Researcher: The target is mitochondrial fission process protein 1 from Biomphalaria: MDGFRIFPVRHIGHTWAINEALIEIILPEHINFCYVVTGIYVVSHAVWNGFRAPENGIIRIADTFLFDGFASVILPTLLTSSVYRLSRRAFQGIAPRTFSVYFSTGLTMLALFSLCDYIDEFVDSILDVTVRTAMAVTETVV

The starting design is a nanobody, numbered sequentially along its chain: DVQLQASGGGSVQAGGSLRLSCVASQNLSDYYYGGWYRQVPGSQRERVALIGRRLILYAGSVEGRFTISRDNAKNSIYLQMNNLKPEDSAVYYCRAFDYYSYWGQGTQVTVSS

Predicted complex (target, then binder):
């Protein structure tokens, strides 16, 4: 039921991580555009979930920010930055720069899109057993 | 607004069994948790069982005797109560939680010695 989390809209939230895979290909003036697009996705997602909530919309907004902070920005960016840097380092002094850049970008994009659903499930699992359970237990006081 | 309809209460002898049902008016899978609570007049409502997407919690006094389950196709939450004791007598309420609690009406459970 969350339209922000289904294909293809979900991948707008990966724009920052995609920028890390394309860091040596993308023009410098377009880097800030990727950060802005990700910011718009995260804010829009949180606001949408807050307005959908029948009660406690602010708490729903906070939950959505937590999810997207880790699942759309932090973890995907760590993944793409790490894979890209390691791949580029592995080819240092062995292959031409052009080959190394395009191969490393391709490998990083493959890693992101292969693992993004697992990252989302991981973050949901952590939130479910921690923050969401704690709220369910404490909110029961009438 | 979700509406919850609880049923299945009644009277039973100690050691007997009852099964409580709670039917939701909306898609129950949209809620993080479903649960069963009970209240004895003059006391605070206590959690009996809570069922989420990834975990189930039971009160210590009912663990091993009660089983909570959820059937998303029927929008229902069930509480199977086995080996009932007189101290289990209370009004039982079902709950759906999505950062806010929605409660069903109570159903009386009475366990005779």
């Amino acid at each position: 039921m969350d339209g922000f989390r289904i294909f293809p809209v979900r991948h707008i939230g990966h724009t920052w991580a995609i920028n890390e895979a394309l860091i040596e290909i993308i023009l410098p003036e377009h880097i800030n555009f990727c950060y802005v697009v990700t910011g718009i996705y995260v804010v829009s997602h949180a606001v949408w979930n807050g307005f959908r909530a029948p009660e406690n919309g602010i708490i729903r907004i906070a939950d959505t920010f937590l999810f997207d902070g880790f699942a759309s920005v932090i973890l995907p960016t760590l993944l793409t930055s790490s894979v890209y840097r390691l791949s580029r380092r592995a080819f240092q002094g062995i292959a031409p720069r052009t080959f190394s850049v395009y191969f490393s970008t391709g490998l990083t994009m493959l890693a992101l899109f292969s693992l993004c659903d697992y990252i989302d499930e991981f973050v949901d699992s952590i939130l479910d057993v921690t923050v969401r359970t704690a709220m369910a237990v404490t909110e029961t006081v009438v | 607004d979700v509406q919850l309809q609880a049923s299945g209460g009644g009277s039973v002898q100690a050691g007997g069994s009852l099964r409580l049902s709670c039917v939701a008016s909306q898609n129950l899978s949209d809620y993080y948790y479903g649960g069963w609570y009970r209240q004895v007049p003059g006391s605070q409502r206590e959690r009996v069982a809570l069922i989420g997407r990834r975990l189930i919690l039971y009160a210590g006094s009912v663990e091993g005797r009660f089983t909570i389950s959820r059937d998303n196709a029927k929008n229902s939450i069930y509480l199977q109560m086995n080996n009932l004791k007189p101290e289990d007598s209370a009004v039982y309420y079902c709950r759906a939680f999505d950062y806010y609690s929605y409660w069903g009406q109570g159903t009386q459970v009475t366990v005779s010695s």

How does it sit?

Modeller: All structures and outcomes here are predictions, and experiments might disagree. The binder's CDR1 and CDR2 lie against the target's helical stretch from Glu121 to Val137. CDR3 reaches from the target's Met135, Ala136 and Glu139 across to a loop and helix spanning Glu55 to Asp63. The binder's framework Tyr37 and Arg47 touch the target's Thr140 and Val137, respectively.

Researcher: What does Y33R do in CDR1?

Modeller: It gives a large predicted loss. The binder's Tyr33 packs against the target's Arg132, Thr133 and Ala136 and hydrogen-bonds to Thr133 and the Asp128 backbone. With arginine, the binder has no reliable placement, possibly because a positive charge is unwelcome beside Arg132.

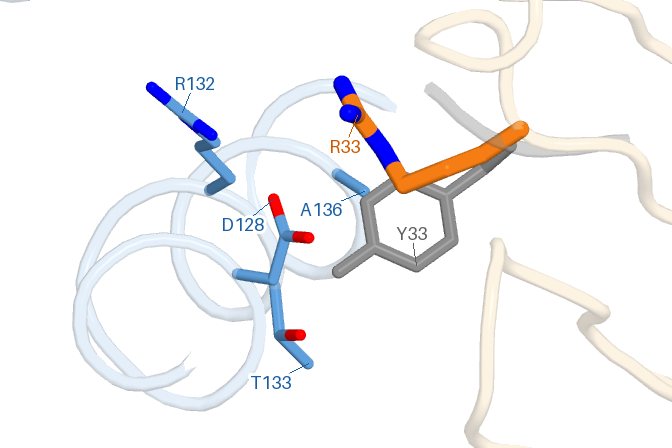
Y33R is overlaid on the earlier pose near Asp128, Arg132, Thr133 and Ala136, with the old side chain gray, the new one orange and target residues blue. Here and below, any dashes link polar atoms that lie close in one sampled model; the text goes by what most predictions agree on, which may be fewer bonds.

Researcher: And Y99R, in CDR3?

Modeller: That is also a large predicted loss. The binder's Tyr99 rests against the target's Ile59, Arg60, Asp63 and Met135, hydrogen-bonding to Asp63 and, through its backbone, to Asn56. The variant's position is uncertain. Arginine probably makes a poor substitute for a ring in this partly nonpolar site next to Arg60.

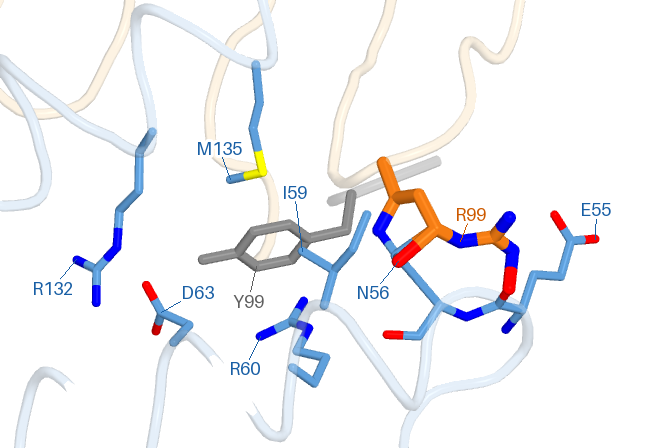
Y99R is shown with target residues including Asn56, Ile59, Arg60, Asp63 and Met135.

Researcher: What about S101G, further along CDR3?

Modeller: The result is a predicted loss. The binder's Ser101 hydrogen-bonds to the target's Glu139, whereas glycine keeps no stable contact. The binder's Leu50 picks up packing on the target's Ala136, but its Arg95 loses a hydrogen bond to that residue's backbone. The serine hydroxyl may help position the loop.

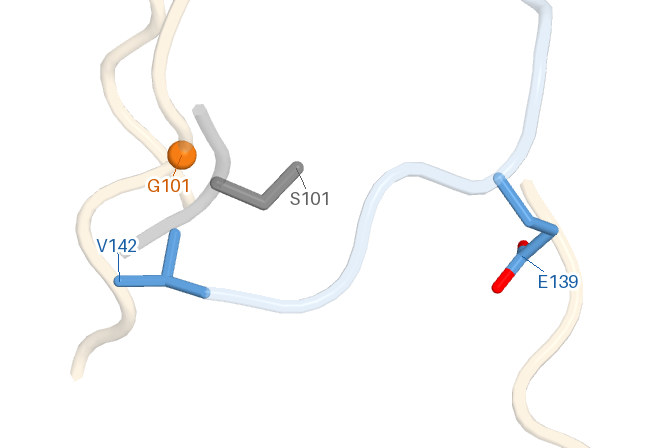
S101G is shown with the target's Glu139 and Val142.

Researcher: How does D98N fare in the same loop?

Modeller: It is predicted to be about neutral. The binder's Asp98 forms a salt bridge with the target's Arg60, which asparagine only grazes. Some contacts of the binder's Tyr33 and Arg54 also go. The charge seems dispensable when the shape is similar, and the working design keeps aspartate.

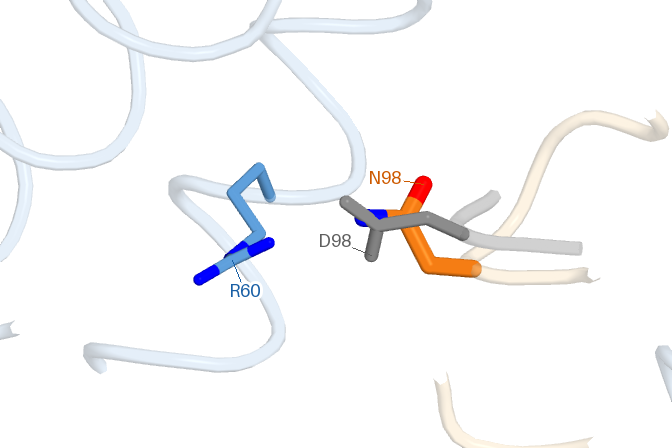
D98N is shown beside the target's Arg60.

Researcher: What happens with S101H?

Modeller: A large predicted loss follows. Serine's hydrogen bond to the target's Glu139 gives way to a complex with no dependable arrangement. Histidine can hydrogen-bond too, so its bulk may be the difficulty.

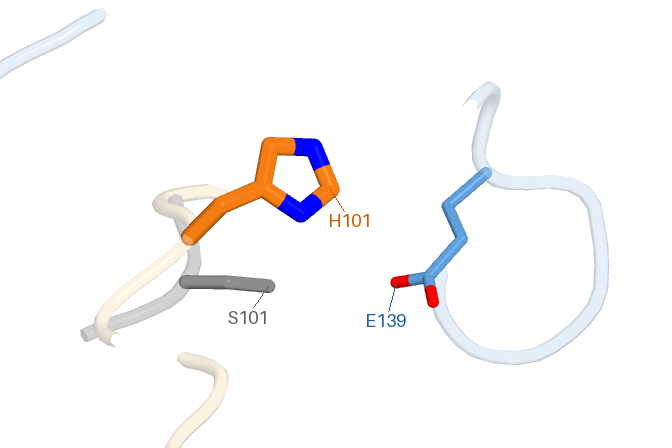
S101H is shown near the target's Glu139.

Researcher: And R95V, at the base of CDR3?

Modeller: This replacement brings a predicted loss. The binder's Arg95 makes a salt bridge with the target's Glu139 and a hydrogen bond to the Ala136 backbone. Valine merely brushes the target's Thr140, and the binder's Ser101 switches its hydrogen bond to the Glu139 backbone. A short nonpolar side chain presumably lacks the reach and polar groups useful here.

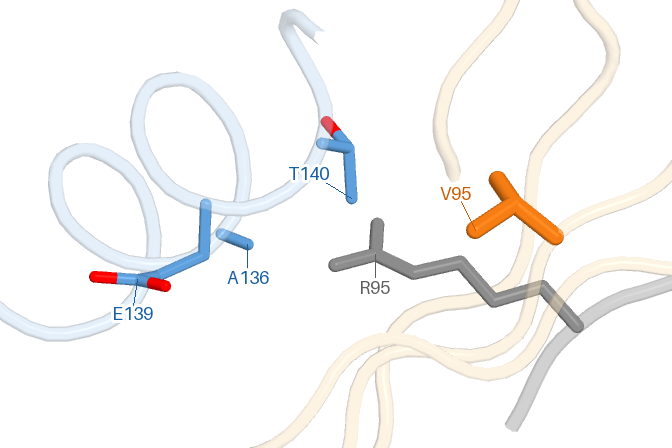
R95V is shown with the target's Ala136, Glu139 and Thr140.

Researcher: What does Y33L do?

Modeller: The prediction is essentially unchanged. Leucine packs only on the target's Ala136, giving up tyrosine's hydrogen bonds and its packing on Arg132 and Thr133. This suggests that a nonpolar side chain can suffice without those bonds. The working design retains tyrosine.

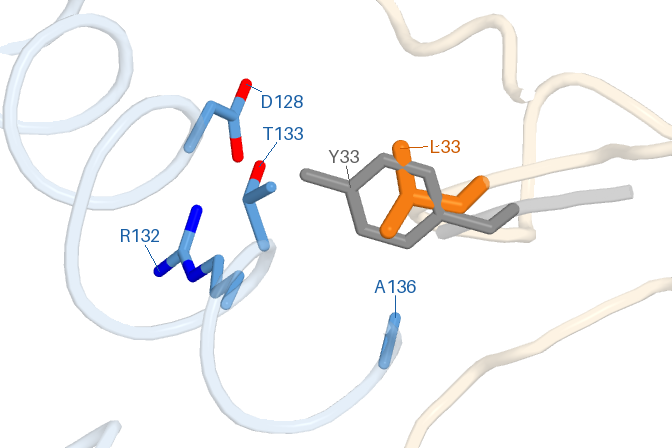
Y33L is shown with the target's Asp128, Arg132, Thr133 and Ala136.

Researcher: How about D98G?

Modeller: The predicted loss is large. Glycine cannot form the salt bridge to the target's Arg60, and no clear binding arrangement emerges. Since asparagine is tolerated, charge alone is an unlikely explanation. Removing the side chain may loosen CDR3.

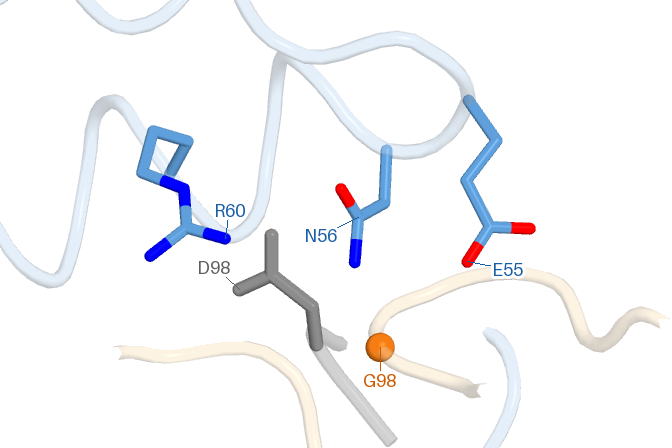
D98G is shown with the target's Glu55, Asn56 and Arg60.

Researcher: What does R53I do in CDR2?

Modeller: It leads to a predicted loss. The binder's Arg53 forms a salt bridge with the target's Asp128, while lying near the like-charged Arg132. Isoleucine hardly reaches Asp128, and the binder's Tyr33 loses some contacts. The salt bridge seems to be worth more than relief from the repulsion.

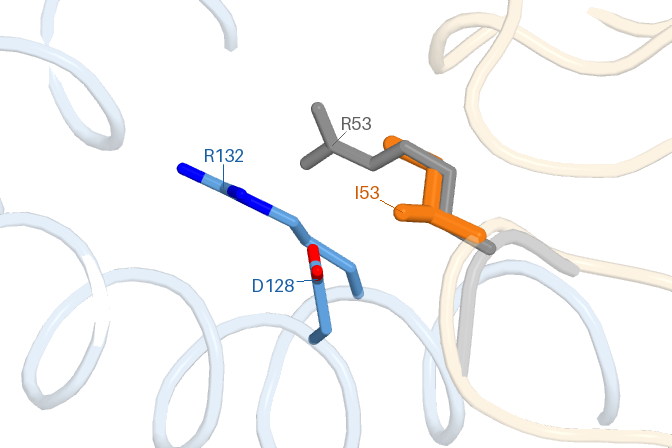
R53I is shown with the target's Asp128 and Arg132.

Researcher: And R54T next door?

Modeller: There is little predicted change. The binder's Arg54 makes salt bridges with the target's Glu121 and Asp128 and a hydrogen bond to Ser125. Threonine only skims Ser125, Asp128 and Val129, and the binder's Tyr33 again sheds contacts. The contacts do not explain why this costs so little. Arginine stays in the working design.

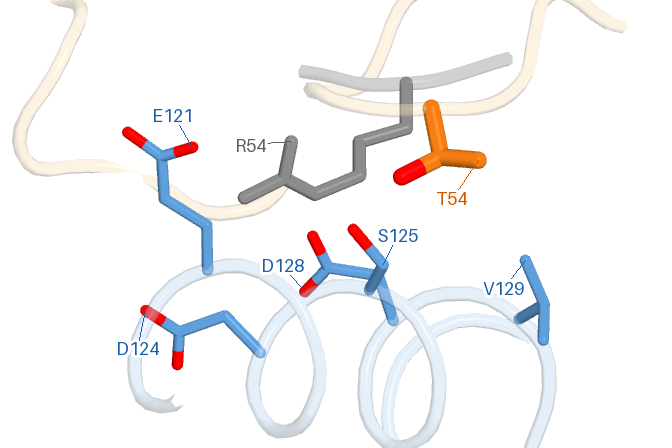
R54T is shown with the target's Glu121, Asp124, Ser125, Asp128 and Val129.

Researcher: What about D98Q?

Modeller: Glutamine causes a large predicted loss. In place of the complex with aspartate paired to the target's Arg60, there is no trustworthy pose. Glutamine is just one methylene longer than the tolerated asparagine, so this position appears sensitive to length and shape.

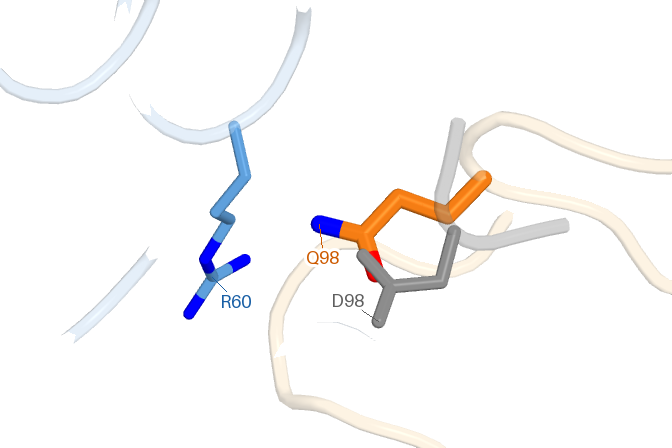
D98Q is shown beside the target's Arg60.

Researcher: How does Y99Q compare?

Modeller: It comes out as a predicted loss. Glutamine still packs on the target's Ile59, Arg60 and Met135, but lacks tyrosine's hydrogen bonds to Asp63 and Asn56. The binder's Arg45 gains contact with the target's Val141, while its Tyr33 loses some contacts. Tyrosine's broad ring and hydroxyl probably fit this site better than either flexible substitute.

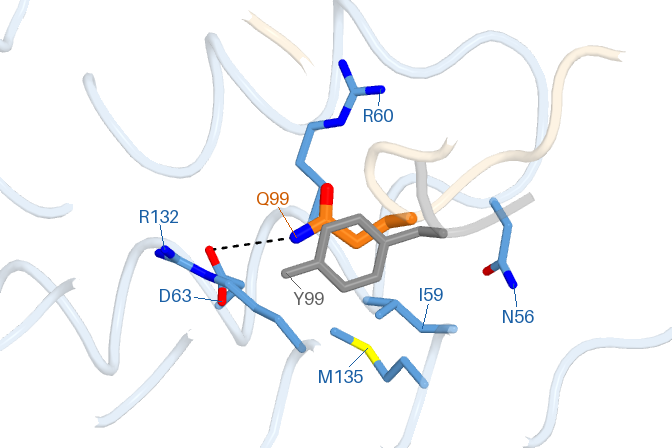
Y99Q is shown with the target's Asn56, Ile59, Arg60, Asp63, Arg132 and Met135.

Researcher: What happens with S101D?

Modeller: Aspartate yields a predicted loss. It drops serine's bond to the target's Glu139 and finds no lasting partner, perhaps because the two acids repel. Hydrogen bonds from the binder's Tyr33 to the target's Thr133 backbone, and from its Tyr99 to the target's Asn56, also disappear.

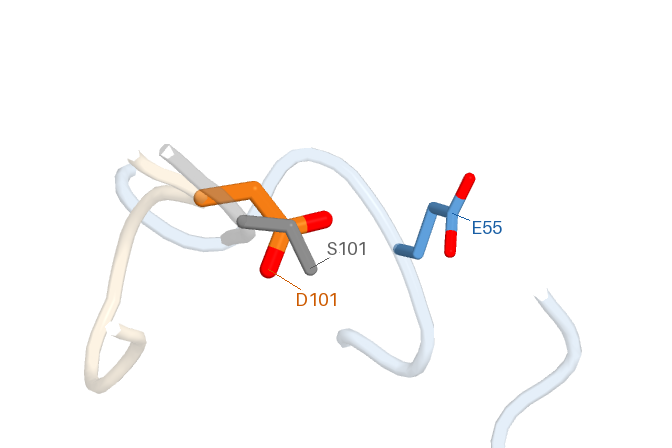
S101D is shown near the target's Glu55, with the old binder overlaid on the new pose.

Researcher: And the opposite charge, S101R?

Modeller: That too is a predicted loss. Arginine does not pair with the target's Glu139, and instead hydrogen-bonds through its backbone to the target's Glu55. The binder's Tyr33 and Arg95 lose bonds to the target backbone. Taken together, the variants here suggest a preference for a small, neutral hydrogen-bond donor.

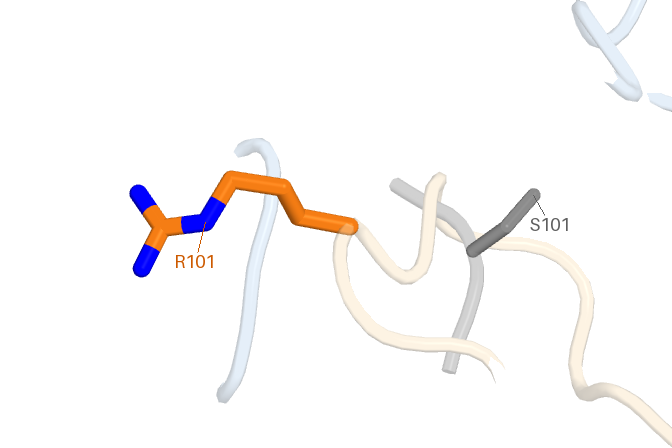
S101R is shown with the old binder overlaid on the new pose and no target residue near enough to draw.

Researcher: What does Y33F do?

Modeller: It gives a predicted gain and enters the working design. Phenylalanine keeps the packing on the target's Arg132, Thr133 and Ala136 without tyrosine's hydrogen bonds, and the binder's Arg53 adds packing on the target's Asp128. The ring covers more of this surface than leucine does, and the hydroxyl's bonds may not repay the cost of shedding water.

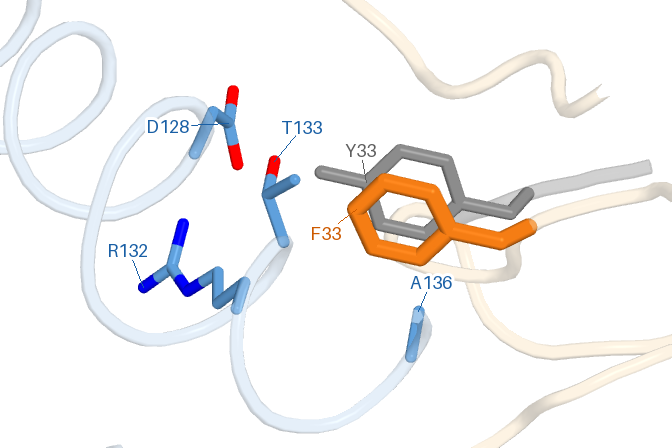
Y33F is shown with the target's Asp128, Arg132, Thr133 and Ala136.

Researcher: And Y100D in CDR3, on top of that?

Modeller: It is a predicted gain and is carried forward. The binder's Tyr100 simply packs on the target's Glu55 and Asn56. Aspartate keeps that packing and adds contact with Pro54, hydrogen bonds to Asn56 and the Glu55 and Asn56 backbones, and a salt bridge with Arg60. These probably outweigh the like charge of nearby Glu55.

Contacts shift elsewhere too. For example, the binder's Asp98 gains a backbone bond to the target's Arg60, while its Tyr31 leaves the target's Arg5 and Arg132.

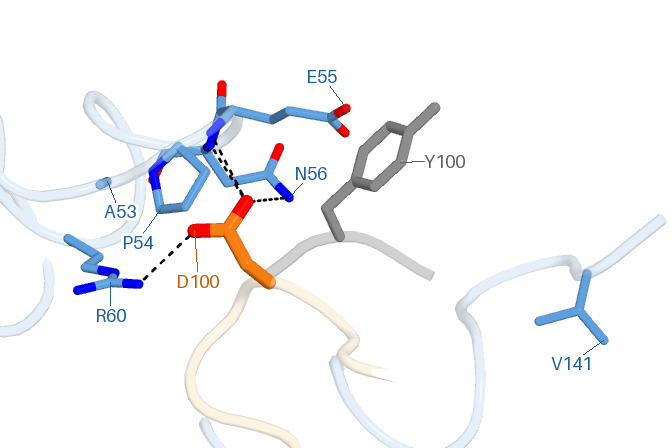
Y100D is shown with target residues including Pro54, Glu55, Asn56 and Arg60.

Researcher: Which design is best overall?

Modeller: Y33F/Y100D, with a confidently modelled interface and a large predicted gain over the start: DVQLQASGGGSVQAGGSLRLSCVASQNLSDYYFGGWYRQVPGSQRERVALIGRRLILYAGSVEGRFTISRDNAKNSIYLQMNNLKPEDSAVYYCRAFDYDSYWGQGTQVTVSS

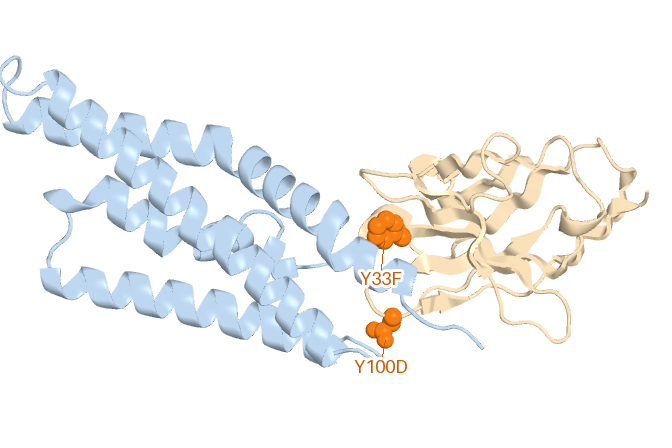
The whole final complex is shown with the target pale blue, the binder pale orange and the side chains changed by Y33F/Y100D as orange spheres.

Researcher: What does this target want from a binder?

Modeller: The predictions favor phenylalanine at binder position 33, against the target's Arg132, Thr133 and Ala136, and tyrosine at 99, among the target's Ile59, Arg60, Asp63 and Met135. Near the target's Arg60, they favor aspartate at binder position 100 and aspartate or asparagine at 98. They support keeping the binder's Arg53 by the target's Asp128, its Arg95 by the target's Ala136, and its small, polar Ser101. Binder position 54 tolerates threonine.

They argue against arginine at binder positions 33 and 99, glutamine at 98 and 99, and glycine at 98. They also disfavor the branched nonpolar replacements at 53 and 95, and adding bulk or charge at 101 or removing its side chain.